The target is a hemerythrin domain-containing protein from Phnomibacter.

Target sequence: MESKAVVPQPLKRHAALQSYSRDHHFGLLLVWKLRKGCRKGIAAKRMQDYLQCSLQAELLPHFRDEEQFLLTHLPAGDDYANRTWQEHAALEQLAASWTNAAATHEDLLRFADLLEAHIRFEERGLFSYLQLQLDAATLQQLEAIDRTAREDVDSQWPDLFWLDNQKK

Starting nanobody, numbered sequentially rather than by an antibody scheme: QVKLQQSGGGLVQPGGSLRLSCAASESISFFFEWGWYRQAPGNQRELVATIDTWGTMNYADSVKGRFTISRDNAKNTVYLQMNNLEPGDTAVYYCNLIEFDGNFKVEEYWGQGTQVTVSS

Nothing was measured in a lab: every structure and outcome here was a computational prediction.

The first trial combined F31S, T50H and D101F in the nanobody. F31, in CDR1, rested against target L28, while T50 in CDR2 and D101 in CDR3 had no consistent target partner. Predicted affinity fell sharply, and the model could not place the variant reliably. Losing a hydrophobic contact may have contributed, but the three effects could not be separated.

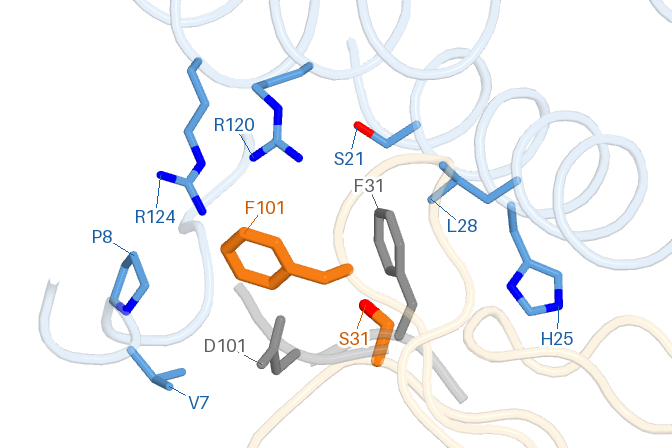
D101F and F31S overlaid on the earlier pose near target H25, L28 and R124, with old side chains gray, new ones orange and target residues blue. The close-ups each come from a single predicted structure, whose polar contacts are dashed; some don't hold up in repeat predictions, and the text doesn't count them.

Trial 2 went back to the starting design with D101Y alone, replacing an aspartate that made no lasting target contact. The result was a large predicted loss, with no dependable binding pose. The contacts did not explain it, though the aspartate might help shape CDR3.

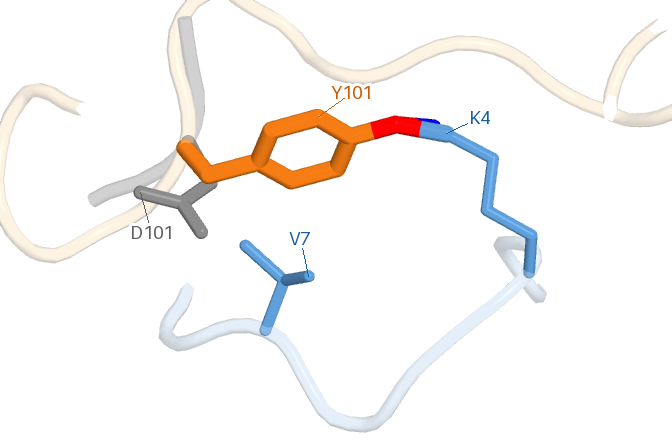
D101Y with target K4 and V7.

Trial 3 made F104K in CDR3, where the phenylalanine lay against target L28, R120 and E123. Predicted affinity decreased steeply. No convincing complex emerged, perhaps because lysine removed a flat hydrophobic surface and brought a positive charge toward target R120.

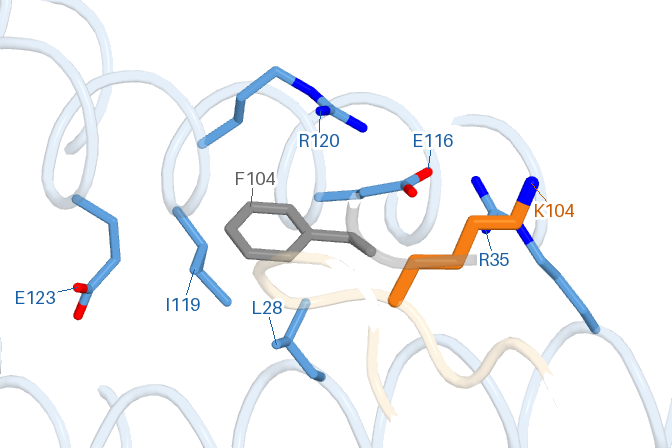
F104K overlaid on the earlier pose, among target L28, I119, R120 and E123.

In trial 4, V106G removed a CDR3 side chain that leaned on target W32. Predicted affinity increased, and the variant became the incumbent, the design on which further substitutions were made. Glycine only grazed W32, but binder F100 now packed against that tryptophan, suggesting that the valine had kept the two rings apart.

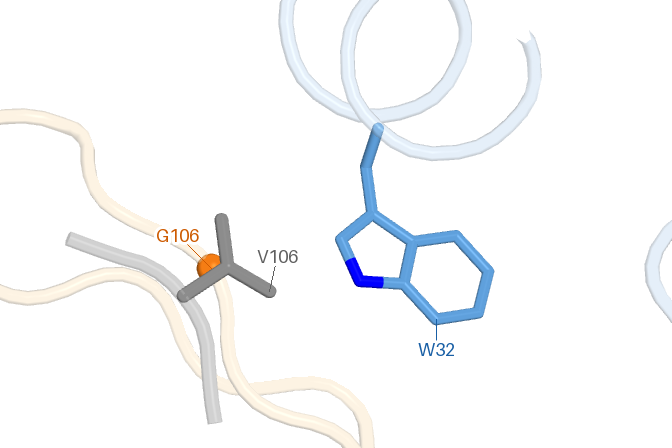
V106G beside target W32.

Trial 5 paired F32Y and E33H in CDR1. The backbone of F32 hydrogen-bonded to target H25, and E33 lightly touched target H25 and L29. The pair brought a predicted gain and was kept. Y32 only brushed H25, whereas H33 packed against both target residues. In the framework, D61 and W110 gained hydrogen bonds to target Q156 and D164, respectively. Fuller packing by the histidine may have helped, but neither substitution was tested alone.

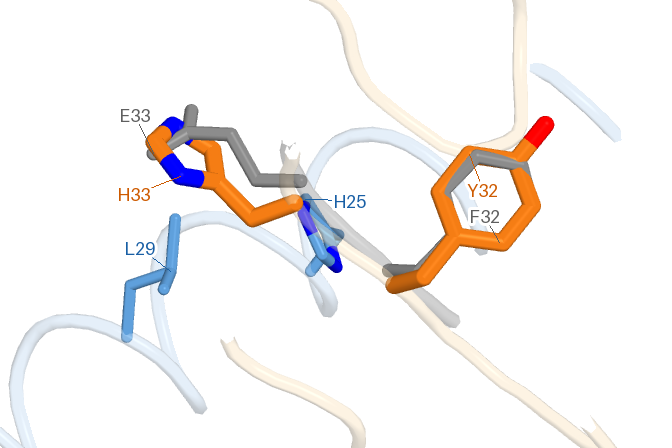
E33H and F32Y with target H25 and L29.

Trial 6 tried F100L, at the CDR3 ring that contacted target L28, L29 and W32. A large predicted loss followed. Leucine still reached all three, plus target H25, but binder H33, Y37 and L47 lost their packing on target L29, L163 and D154, respectively. The broader ring may have seated the whole nanobody in a way leucine could not.

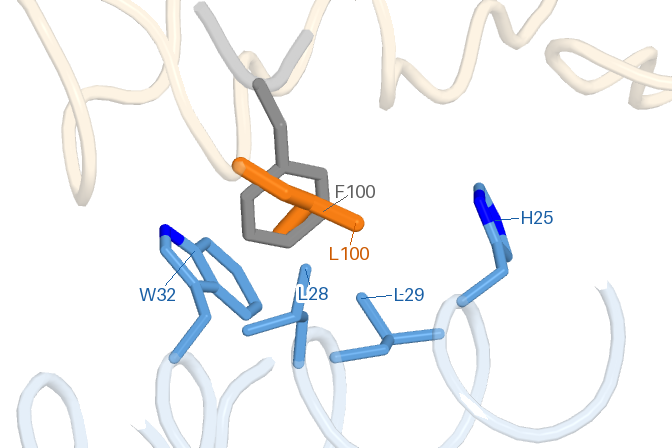
F100L among target H25, L28, L29 and W32.

W54Y and E108V came together in trial 7. W54, in CDR2, covered target S21, R22 and H25. E108, in CDR3, lay against target W32 and formed a salt bridge with target K36, although it also sat near the target's negatively charged D164. Predicted affinity dropped heavily. Y54 retained S21 and R22, and V108 retained W32, but the salt bridge vanished, as did binder W110's contacts with D164. The missing charge pair was a plausible cause, though this trial could not isolate it.

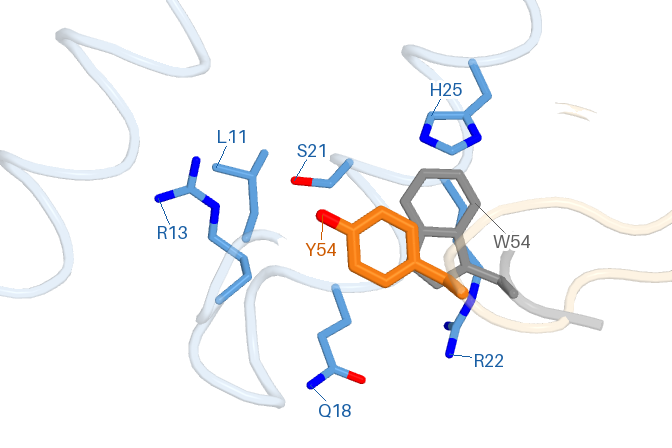
W54Y with target S21, R22, H25 and their neighbors.

Trial 8 introduced H33N, replacing the histidine that packed against target H25 and L29. Predicted affinity was essentially unchanged, so the incumbent stayed. Asparagine kept only the L29 contact, which suggested that a ring was not essential here.

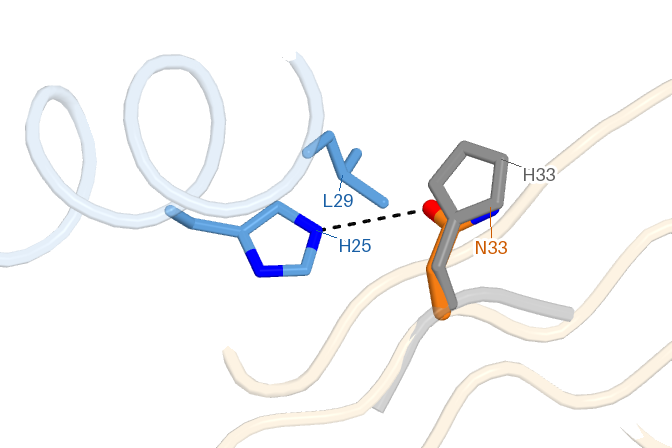
H33N beside target H25 and L29.

Trial 9 made E108I by itself, exchanging the glutamate that touched target W32 and paired with target K36. The predicted loss was large. Isoleucine preserved the W32 contact but could form no salt bridge, and binder W110 stopped packing on target D164. Together with trial 7, this implied that the charge pair outweighed any repulsion from D164.

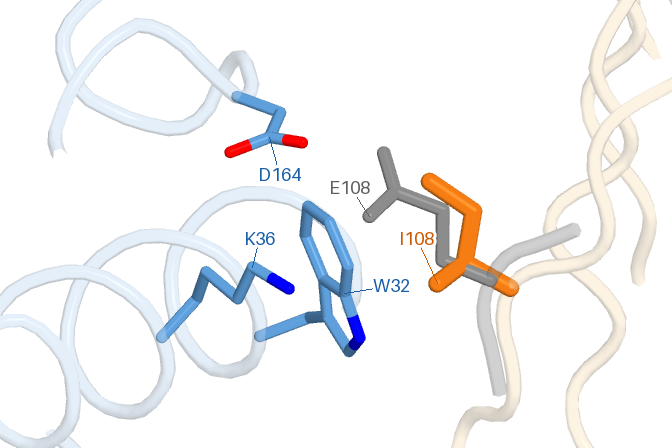
E108I with target W32, K36 and D164.

In trial 10, Y32E replaced a CDR1 tyrosine that only skimmed target H25. Predicted affinity plunged, and the model found no trustworthy pose. So light a contact could hardly account for that. The aromatic ring may have supported the loop, or a charge may have been poorly accommodated there.

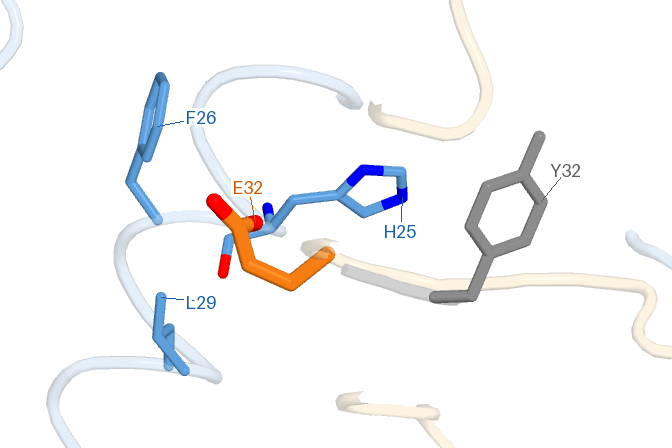
Y32E near target H25, F26 and L29.

Trial 11 used F104I to revisit the phenylalanine nestled against target L28, R120 and E123. It produced a large predicted loss and left the binding pose uncertain. Because isoleucine is also hydrophobic, the site seemed to need the shape or reach of an aromatic ring.

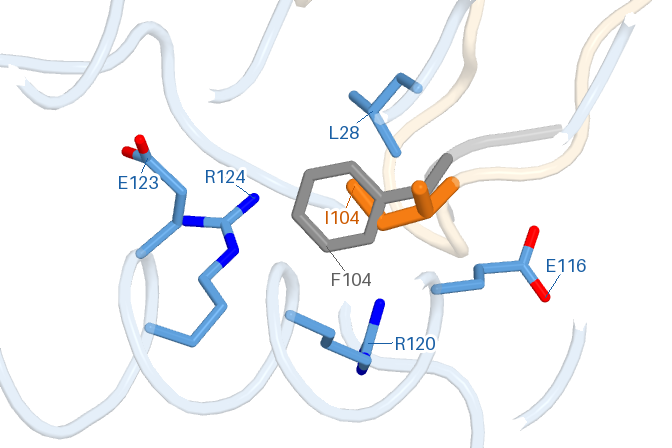
F104I among target L28, R120, E123 and R124.

Trial 12, D101E, added one carbon to a CDR3 side chain with no regular target partner. Predicted affinity decreased greatly. Glutamate found no partner either, while binder L47 and I98 lost their packing on target D154 and L29, respectively. With both tyrosine and glutamate disfavored, aspartate's particular geometry probably mattered, perhaps for holding the loop in shape.

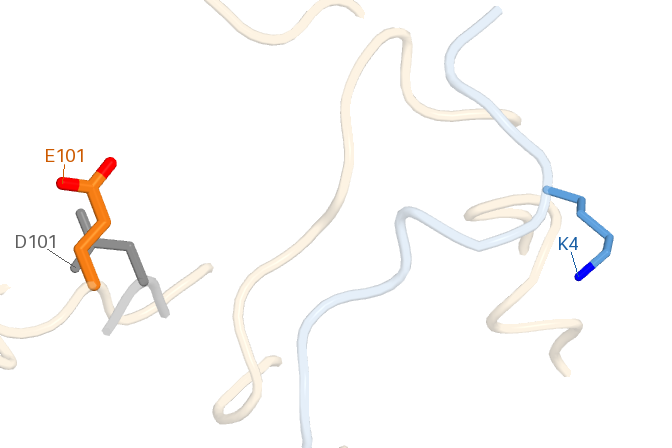
D101E with target K4.

Trial 13 changed CDR3 in three places, with F100Y, F104L and E108Y. On the target, F100 had touched L28, L29 and W32, F104 had touched L28, R120 and E123, and E108 had engaged W32 and K36. The combination gave a steep predicted loss and no reliable complex. Removing the ring at 104 and the charge at 108 echoed earlier losses, but the effect of F100Y remained unknown.

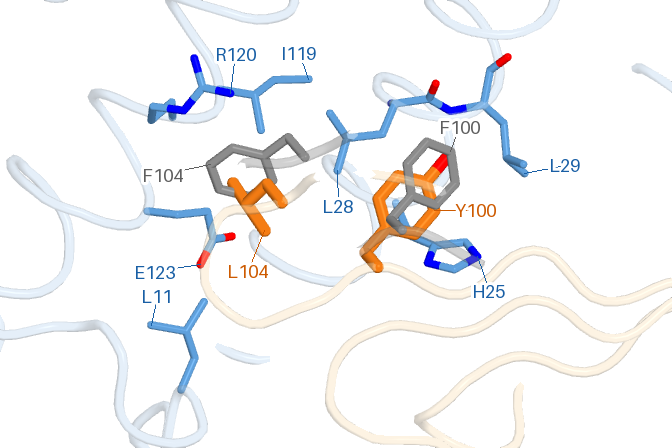
F104L and F100Y with target H25, L28, L29, R120 and E123.

Trial 14 made G106V, restoring valine where glycine had scarcely reached target W32. Predicted affinity fell far below the incumbent's. Valine packed against W32 again, while binder F100 lost that contact and binder F31 lost target L28. This mirrored trial 4 and supported the idea that glycine left room for a more useful interaction.

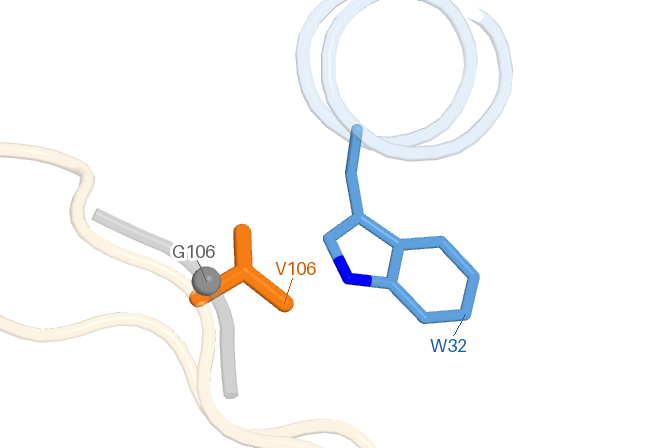
G106V beside target W32.

In trial 15, F31L replaced the CDR1 ring resting on target L28. A predicted gain made this the new incumbent. Leucine touched L28 only faintly, and binder W54 picked up target L11, although the framework gave up a hydrogen bond to target Q156 and packing on target D164. The contacts offered no clear explanation, but a smaller hydrophobic residue may have let the loops settle better.

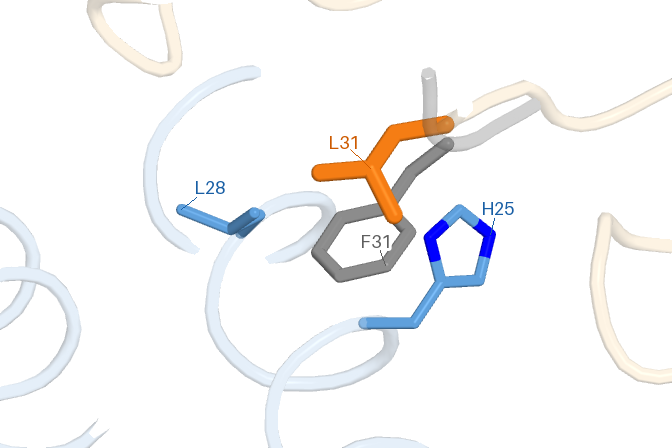
F31L with target H25 and L28.

Trial 16 tested W54Y alone, at a tryptophan that now contacted target L11, Q18, S21 and R22. Predicted affinity held about level, and the incumbent kept its tryptophan. Tyrosine packed against target S21, R22 and H25, so either aromatic appeared to serve. Although the background differed, this pointed further toward E108V as the cause of the loss in trial 7.

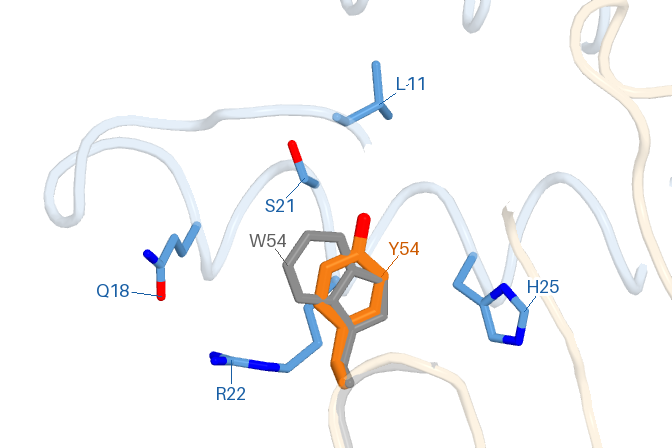
W54Y among target L11, Q18, S21, R22 and H25.

Trial 17 combined H33T, G55D and F104Y, one in each CDR. H33 lay against target L29, G55 had no persistent contact, and F104 touched target L28, R120 and E123. Predicted affinity rose, and all three were carried forward. T33 hydrogen-bonded to target H25, as did binder W54, while binder Y32 and D52 lost their contacts with it. D55 had no steady partner, and Y104 packed against target L28, I119 and R120. Rearranged bonding around H25, with a ring preserved at 104, might explain the gain, but no single substitution could be credited.

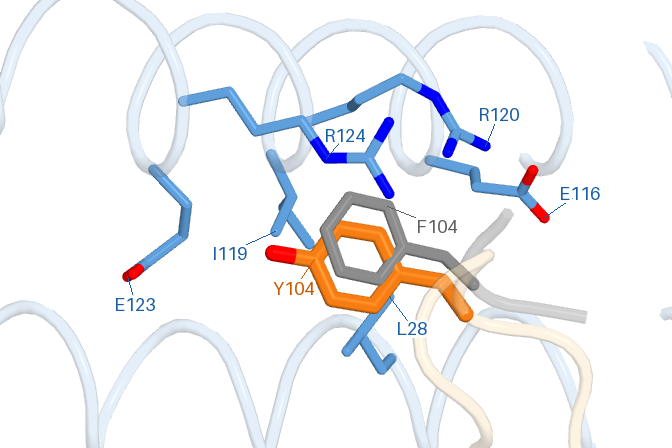
F104Y with target L28, I119, R120 and E123.

The best design overall carried F31L, F32Y, E33T, G55D, F104Y and V106G. Its interface was modelled with confidence, and its predicted affinity was far above that of the starting nanobody.

Final sequence: QVKLQQSGGGLVQPGGSLRLSCAASESISFLYTWGWYRQAPGNQRELVATIDTWDTMNYADSVKGRFTISRDNAKNTVYLQMNNLEPGDTAVYYCNLIEFDGNYKGEEYWGQGTQVTVSS

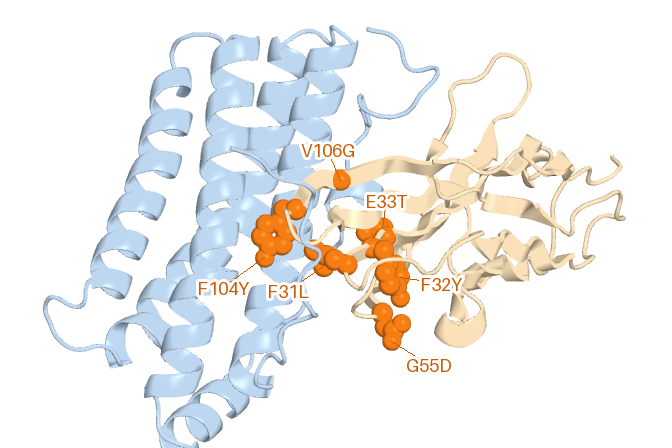
The whole final complex, with the target pale blue, the binder pale orange and side chains that differ from the start as orange spheres.

The predictions favored a binder that covered the target's helical patch of H25, L28, L29 and W32, with CDR3 carrying much of the interface. In that loop they preferred phenylalanine to leucine at 100, an aromatic ring at 104 against target L28 and R120, and glutamate at 108 opposite target K36. They also favored glycine at 106, apparently to make room for F100, and aspartate at 101 despite its lack of a steady contact.

Elsewhere in the binder, leucine beat phenylalanine at 31, position 32 suited an aromatic residue, and 33 accepted several polar side chains near target H25 and L29. Either tryptophan or tyrosine at 54 covered target S21 and R22. Framework residues, including Y37, Q44, R45, L47 and W110, met the target between D154 and Q166, but were never varied.

The substitutions to avoid, according to the predictions, were those that removed the ring at binder position 32, 100 or 104, traded the salt bridge at 108 for hydrophobic packing alone, put valine back at 106, or replaced D101, even with glutamate.